The surface this binder covers is a patch of beta strands rich in aromatic and aliphatic side chains, bordered by a polar loop and short helices. It belongs to a calcium-binding protein from Azospirillum, possibly a single domain of it, and the binder is a nanobody. Every structure and outcome here is a computational prediction, with no assay behind it.

Target sequence: MIVTYYSYALTNGNDLAPSGSYPGSITDQFSIYGLGGNDTIVGGYYADYLDGGDGNDNLFGHGGSDTLLGGNGDDTLNGDTEADLLHGGSGYDVIYGGTTSASGNDTLIGGGSYSWDELYGGAGDDTYFHDPLLGGSTYIFDTADSNPGSADRLVFLNATLSDLQATWVNNNDLWIYLKSDINDNGQVDNGVLIENFRTNSNTVGISTIEQLQVGSTVYNFPALLGVV

Starting nanobody: EVQLQASGGGFVQPGGSLRLSCAASGSTSSIAIVGWFRQAPGKEREFVSAIDTSGFDDSYYADSVKGRFTISRDNSKNTVYLQMNSLRAEDTATYYCAPIGPPSRGGSTKYWGQGTQVTVSS

This is the structural model for those sequences.
Amino acid sequence: MIVTYYSYALTNGNDLAPSGSYPGSITDQFSIYGLGGNDTIVGGYYADYLDGGDGNDNLFGHGGSDTLLGGNGDDTLNGDTEADLLHGGSGYDVIYGGTTSASGNDTLIGGGSYSWDELYGGAGDDTYFHDPLLGGSTYIFDTADSNPGSADRLVFLNATLSDLQATWVNNNDLWIYLKSDINDNGQVDNGVLIENFRTNSNTVGISTIEQLQVGSTVYNFPALLGVV
Amino acid sequence: EVQLQASGGGFVQPGGSLRLSCAASGSTSSIAIVGWFRQAPGKEREFVSAIDTSGFDDSYYADSVKGRFTISRDNSKNTVYLQMNSLRAEDTATYYCAPIGPPSRGGSTKYWGQGTQVTVSS
Repeated sequence: MIVTYYSYALTNGNDLAPSGSYPGSITDQFSIYGLGGNDTIVGGYYADYLDGGDGNDNLFGHGGSDTLLGGNGDDTLNGDTEADLLHGGSGYDVIYGGTTSASGNDTLIGGGSYSWDELYGGAGDDTYFHDPLLGGSTYIFDTADSNPGSADRLVFLNATLSDLQATWVNNNDLWIYLKSDINDNGQVDNGVLIENFRTNSNTVGISTIEQLQVGSTVYNFPALLGVV
Repeated sequence: EVQLQASGGGFVQPGGSLRLSCAASGSTSSIAIVGWFRQAPGKEREFVSAIDTSGFDDSYYADSVKGRFTISRDNSKNTVYLQMNSLRAEDTATYYCAPIGPPSRGGSTKYWGQGTQVTVSS
């Protein structure tokens, strides 16, 4: 099979690529730069580089180990299969690693900017990044992982373990945040919410994030919280 | 939907004590942290104290009240208390209790309720 490599920029308008004057198909490899506007960019079965740029973009990696950059604006990123690097950038972003066992081990970075991002790692051993210096909240929904031995990891950047505090929301969800983030509006808006971190019986389940990394140290995350 | 209601306010002389209560109605499983806030006339609402109600039992205090106020909870009564000692004129305000937690998906607005008045004067 012959794979064509395409590299091109779109316009500052709302574009769809590949389509029309933007060549390629799902069996090709891409580097596509959306620039401005609300773009839809669809990669192929090989490792792609997709940059949404400015605007509210939709990026689809499909197969291969892809790099998807949302950029500025409220973006939707879908890595699909194999190991992907997904970076939302600024704005409210929704990021999907992938839902099948072929999803691979994805890296999901919401990007902050005083909004909140939704990260769906899916299957595989996924790594989620939260940087409190960028502001905003990171919401992790790790509900598609059917592999009980998975090693999903939260990397909480620019903090020490003693800077962090945890609380349970709706009994099963973990909110982990900076102790210093209590504010006059009664919000803790610089932290990470992990949906269904524990079962109703205070046990690990398929939605549990197994590792917390702070600095160079990786902790057994359920053990830190007394989850058995 | 959970509502928190503050009560126990009143008139007190400087140096006196007062205990406020924050009682919850409805399901409380969604409340992670209960916070006390106060608002004096013409001023912005400010943080006073908070306590984790989910089982970690951590508590927090604004610098202006440390050493004078103590937050606590009674799990059997689903109630959070704020014990205010060594009260000063500047503690005069309407006191509110409210949940503290992550922003709701979809952007829910915080409900403050009516609060309870504390007046410290000689």

Numbering runs sequentially along each chain, without an antibody scheme. At the start, the binder's CDR1 and CDR2 lie along the target stretch from Gln165 to Asn170. CDR3 reaches target Trp116, Trp175 and Leu193, while framework residues meet the target loop around Ile182. Mutations always refer to the binder.

In the first trial, p.Ala32Gly + p.Ser54Glu + p.Ser104Lys is predicted to enhance affinity and is carried forward. Gly32 in CDR1 loosens its contact with target Thr167. In CDR2, Glu54 stays against target Trp168 but gives up the serine's hydrogen bonds, and Lys104 in CDR3 only grazes the target. These contacts hardly explain a gain, though new hydrogen bonds from binder Ser30 to the backbone of target Asn170 and Asn171 may contribute.

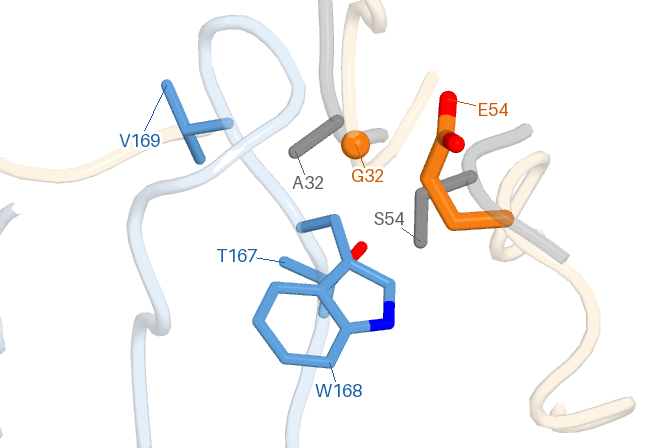
Positions p.Ser54Glu and p.Ala32Gly near target Thr167, Trp168 and Val169, with old side chains gray, new ones orange and target residues blue. Each close-up shows one of several predicted models, with close polar atoms joined by dashes; only those that persist from model to model count as bonds in the text.

Next to the best design so far, p.Gly101Gln + p.Pro103Tyr is predicted to bind better, and both CDR3 mutations are kept. Gln101 rests on target Val169, where glycine had no side chain to offer. Tyr103 loses the proline's backbone hydrogen bond to target Tyr139 and merely brushes Trp116. Added contact at 101 is a plausible source of the gain, but the pair is not separated.

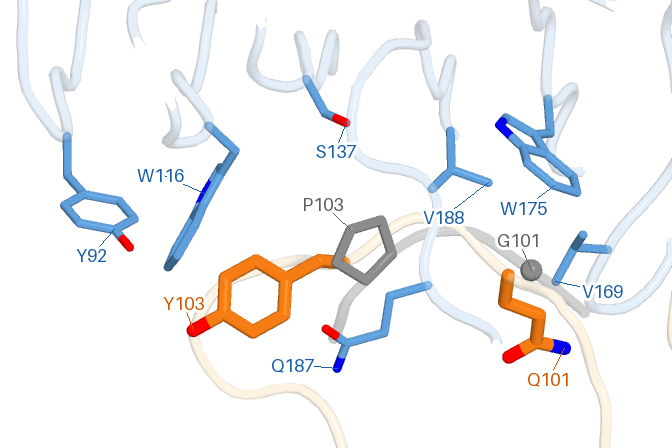
Mutations p.Pro103Tyr and p.Gly101Gln among target Trp116, Val169, Trp175 and Val188.

The trial of p.Ser30Tyr + p.Ile100Val + p.Arg105Ile flags a variant that is probably far looser than the best design so far. It cannot be placed reliably on the target, so only the old contacts offer clues. Ser30 fits closely along target Trp168 to Asn171, where a tyrosine may be too large. Ile100 lies against target Trp175, Ile182 and Val188, and Arg105 against Tyr92 and Trp116.

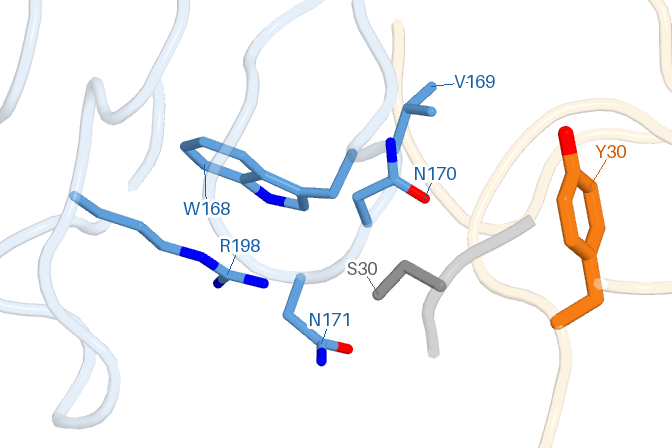
Mutation p.Ser30Tyr, overlaid on the earlier pose, beside target Trp168 to Asn171.

With p.Gly32Tyr + p.Ile33Leu + p.Ile100Val + p.Lys110Ser, the binder is predicted to underperform the best design so far. The pose shifts, and Tyr32 trades a backbone hydrogen bond with target Trp168 for contact with that residue and a bond to Asn171. Leu33 keeps target Thr167 but loses Trp175 and Tyr177, the shorter Val100 holds only Ile182, and Ser110 has no lasting contact. Thinner hydrophobic coverage may outweigh what the tyrosine adds.

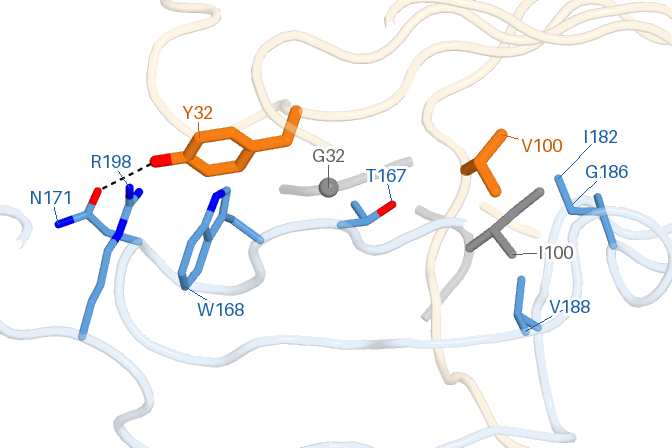
Mutations p.Gly32Tyr and p.Ile100Val with target Trp168, Asn171, Ile182 and Val188.

In this binder, p.Asp58Thr + p.Lys110Leu reduces predicted binding. Asp58 in CDR2 hydrogen-bonds to target Gln165, whereas threonine makes no stable contact. Leu110 in CDR3 skims target Asn185 and Gly186, a polar stretch with little to offer a hydrocarbon side chain. The lost bond may matter, though the pose moves too.

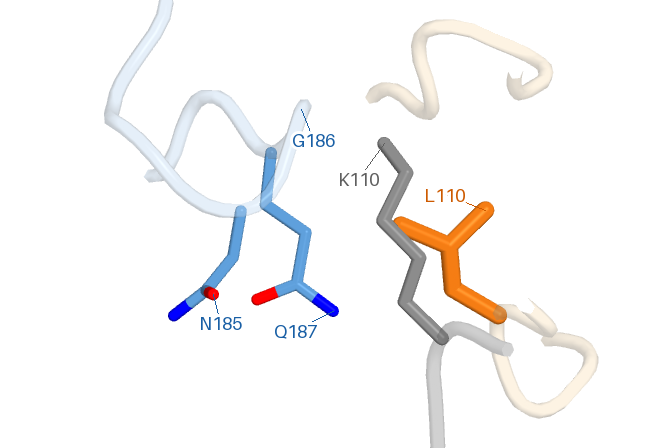
Mutation p.Lys110Leu near target Asn185, Gly186 and Gln187, with the old binder overlaid on the new pose.

Set against the best design so far, p.Pro102Phe + p.Lys110Arg is superior in predicted binding and takes its place. Pro102 touches target Trp175 and Leu193, while the phenylalanine ring spreads across Thr167, Val169, Trp175, Tyr177 and Val188, a largely hydrophobic surface suited to it. Arg110 hydrogen-bonds to the backbone of target Asn185 and Gly186, where lysine made only glancing contact. Either could drive the gain. The pose shifts and binder Ser30 loses contacts, as in the two preceding trials, so that loss alone does not seem to decide the outcome.

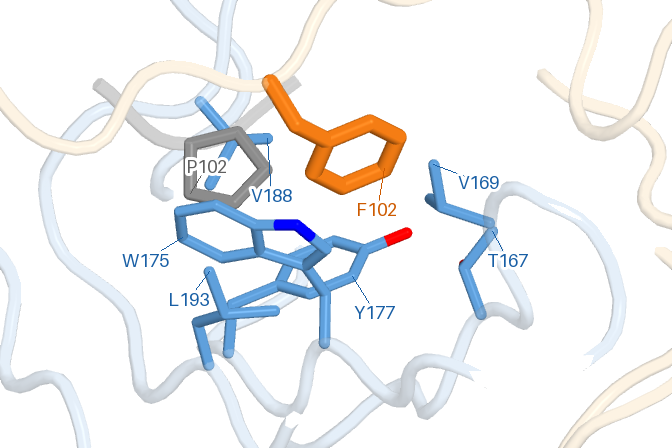
Mutation p.Pro102Phe among target Thr167, Val169, Trp175, Tyr177 and Val188.

The variant p.Gln101Tyr + p.Arg105Tyr + p.Arg110Val is predicted to lower affinity sharply. Tyr101 preserves the backbone pairing with target Gly186 and Val188 but loses the glutamine's hydrogen bond to Gln187. Tyr105 leaves target Trp116, and valine cannot reproduce the bonds of Arg110. Binder Trp112 also loses its bond to target Asn185, so the likely cost is a weakened polar network along this loop.

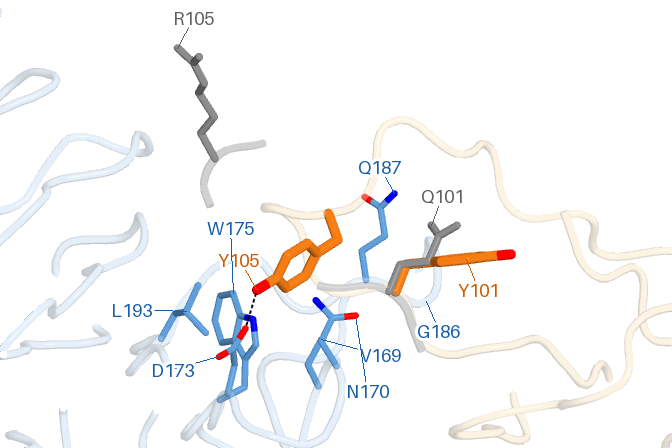
Mutations p.Gln101Tyr and p.Arg105Tyr with target Val169, Trp175, Gly186 and Gln187.

Compared with the best design so far, p.Gly55Gln + p.Phe56Lys + p.Ile100Tyr + p.Ser108Arg is expected to bind much worse. No trustworthy complex emerges. Phe56 in CDR2 occupies a pocket lined by target Leu161, Leu164, Ile176, Leu224 and Leu225, where burying a charged lysine would be costly. The other mutations add bulk near target Trp168, Ile182 and Asn185, and may share the blame.

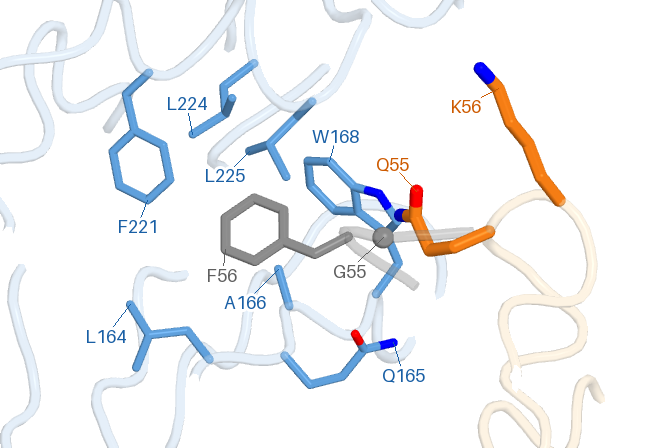
Mutations p.Phe56Lys and p.Gly55Gln, overlaid on the earlier pose, near target Leu164, Trp168, Leu224 and Leu225.

The combination p.Phe56Asn + p.Asp57Asn + p.Tyr103Pro is probably far looser than the best design so far. Its placement is again uncertain. Asparagine is too small and polar to fill the Phe56 pocket, and at 57 it removes the charge that pairs with target Lys179. Proline lacks the amide hydrogen that Tyr103 can offer in backbone pairing with target Val188. Losing Phe56 is common to this trial and the previous one, which suggests the pocket matters.

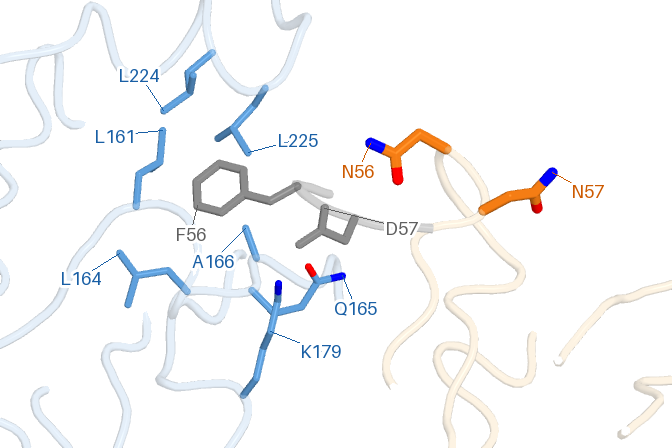
Mutations p.Phe56Asn and p.Asp57Asn, overlaid on the earlier pose, near target Leu161, Lys179 and Leu225.

Carrying p.Glu54Ser + p.Asp57Gly + p.Tyr103Pro + p.Lys104Ser, the binder falls well short of the best design so far in predicted binding. Ser54 regains a hydrogen bond to target Trp168, but the salt bridges from Glu54 to target Arg198 and from Asp57 to target Lys179 are gone. Pro103 settles on target Trp175 and Val188, while Ser104 gives up the lysine's close contact with Trp116 and Leu193. The pose shifts as well, and the losses may be cumulative.

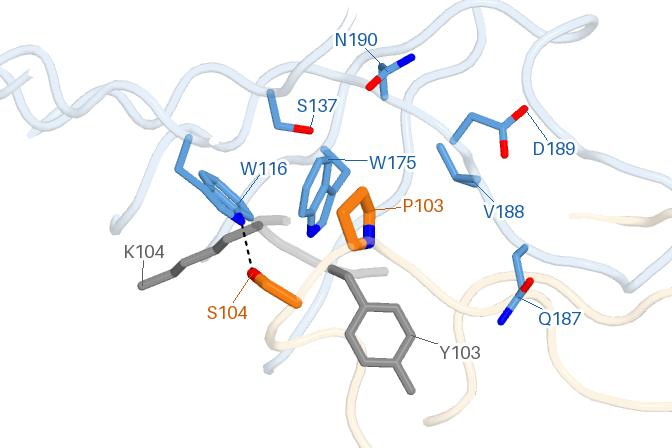
Mutations p.Tyr103Pro and p.Lys104Ser with target Trp116, Trp175 and Val188.

In this binder, p.Asp52Ile + p.Lys104Asn + p.Arg105Met + p.Ser108Asn greatly reduces predicted binding. The modelled complex is too uncertain to read. Isoleucine cannot make the hydrogen bonds from Asp52 in CDR2 to target Gln165 and Thr167. The other mutations alter residues that meet target Trp116, Leu193 and the Asn185 loop, so no single cause stands out.

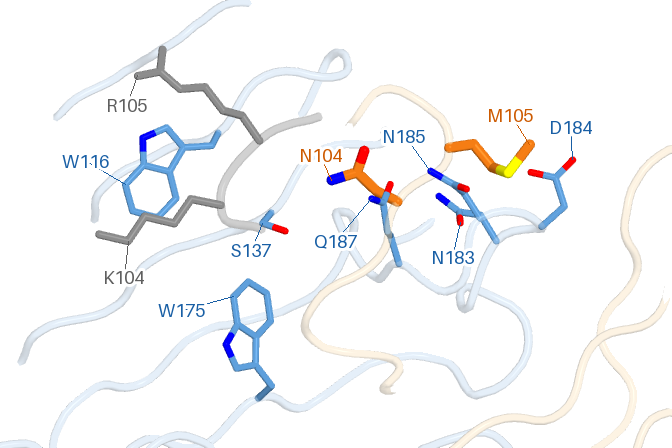
Mutations p.Lys104Asn and p.Arg105Met, overlaid on the earlier pose, near target Trp116 and Trp175.

Set against the best design so far, p.Asp57Pro + p.Tyr103Pro is about equal in predicted binding and is not adopted. Pro57 loses target Gln165 and Lys179, and Pro103 exchanges hydrogen bonds for contact with target Trp175 and Val188. New backbone bonds, from binder Phe56 to target Ala166 and binder Phe47 to target Asp184, may compensate. The Lys179 salt bridge thus looks dispensable, which points to other causes for the earlier large losses involving positions 57 and 103.

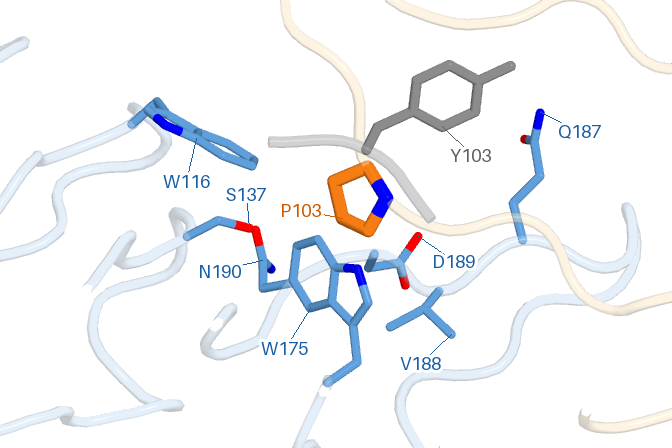
Mutation p.Tyr103Pro beside target Trp175, Gln187 and Val188.

The variant p.Ile33Val + p.Tyr103Pro + p.Arg105Gly + p.Gly107Ser is predicted to enhance affinity and becomes the best design so far. Val33 and Ser107 touch the target only lightly. Pro103 and Gly105 both hydrogen-bond through their backbones to target Tyr139, and binder Lys104 moves from target Trp116 to Phe141. Glycine's flexibility may let CDR3 settle against this strand, although no mutation is tested alone.

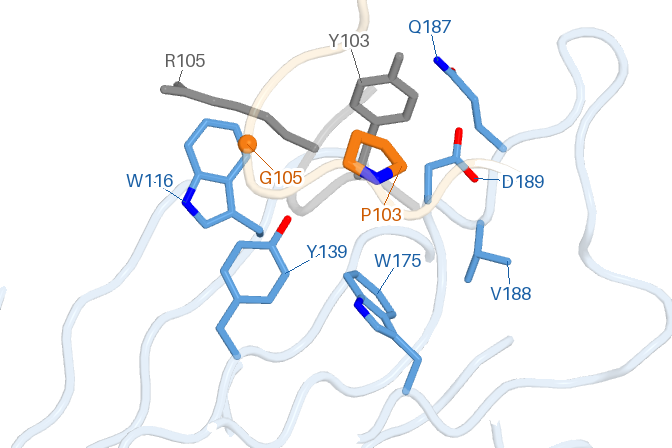
Mutations p.Tyr103Pro and p.Arg105Gly with target Trp116, Tyr139 and Gln187.

Next to the best design so far, p.Asp52His + p.Gly105Ile is predicted to bind far worse. His52 gains a hydrogen bond to target Tyr177 but forfeits those to Gln165 and Thr167. Ile105 meets target Val169 and Leu193 at the expense of the backbone bond to Tyr139. The new contacts apparently do not repay the lost ones.

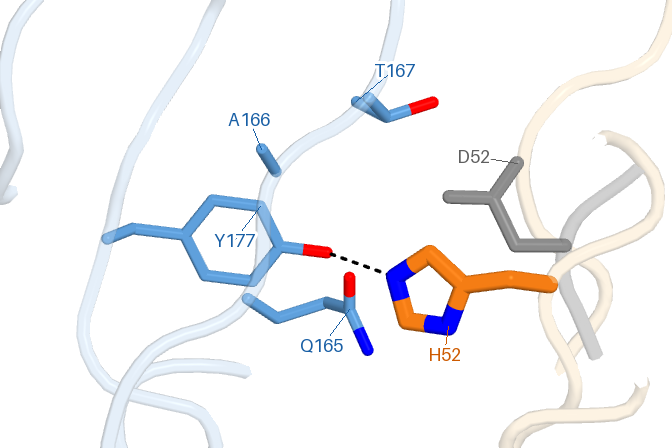
Mutation p.Asp52His among target Gln165, Thr167 and Tyr177.

The variant p.Gly55Tyr + p.Gly106Phe is probably much looser than the best design so far. Tyr55 leans on target Trp168 while binder Glu54 loses that contact, and Phe106, like the glycine, only grazes target Trp116. The contacts explain little of so large a drop. Both loops may need glycine's backbone freedom at these positions.

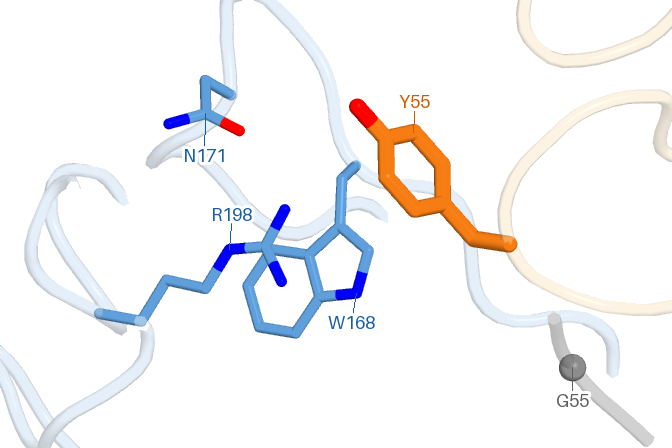
Mutation p.Gly55Tyr near target Trp168, Asn171 and Arg198, with the old binder overlaid on the new pose.

The best design overall comes from the thirteenth trial. It has a confidently modelled interface and is predicted to bind far better than the start. It carries p.Ala32Gly + p.Ile33Val + p.Ser54Glu + p.Gly101Gln + p.Pro102Phe + p.Ser104Lys + p.Arg105Gly + p.Gly107Ser + p.Lys110Arg, with Pro103 restored.

Final nanobody: EVQLQASGGGFVQPGGSLRLSCAASGSTSSIGVVGWFRQAPGKEREFVSAIDTEGFDDSYYADSVKGRFTISRDNSKNTVYLQMNSLRAEDTATYYCAPIQFPKGGSSTRYWGQGTQVTVSS

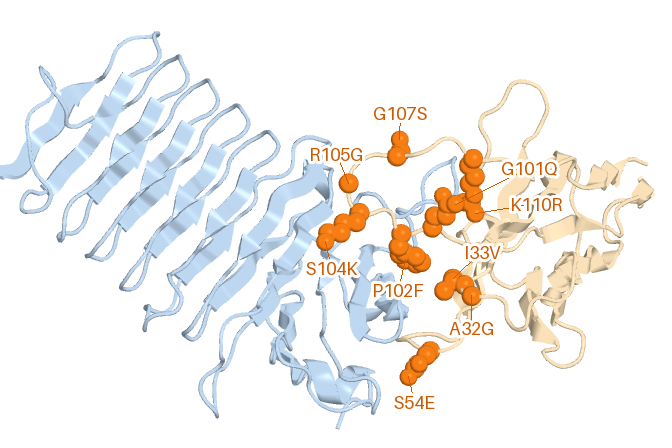
The whole final complex, with the target pale blue, the binder pale orange and side chains that differ from the start as orange spheres.

For this target, the predictions favor two aromatic anchors on the binder: Phe56 in the leucine-rich pocket and Phe102 against target Val169, Trp175 and Tyr177. Binder Phe37, Phe47, Tyr60 and Ile100 add cover over target Ile182. Around that core they favor matched polar groups, with Asp52 bonding to target Gln165 and Thr167, and Gln101, Ser108, Arg110 and Trp112 bonding to the target loop from Asn185 to Val188. Binder Glu54 pairs with target Arg198, and binder Lys104 with target Glu195, while Pro103 and Gly105 present their backbones to target Tyr139.

The predictions disfavor polar or charged replacements for Phe56, loss of Asp52, side chains at 110 too short or nonpolar to bond with the loop, and bulk in place of binder glycines 55, 105 and 106. Because every trial combines mutations, each of these preferences remains an inference.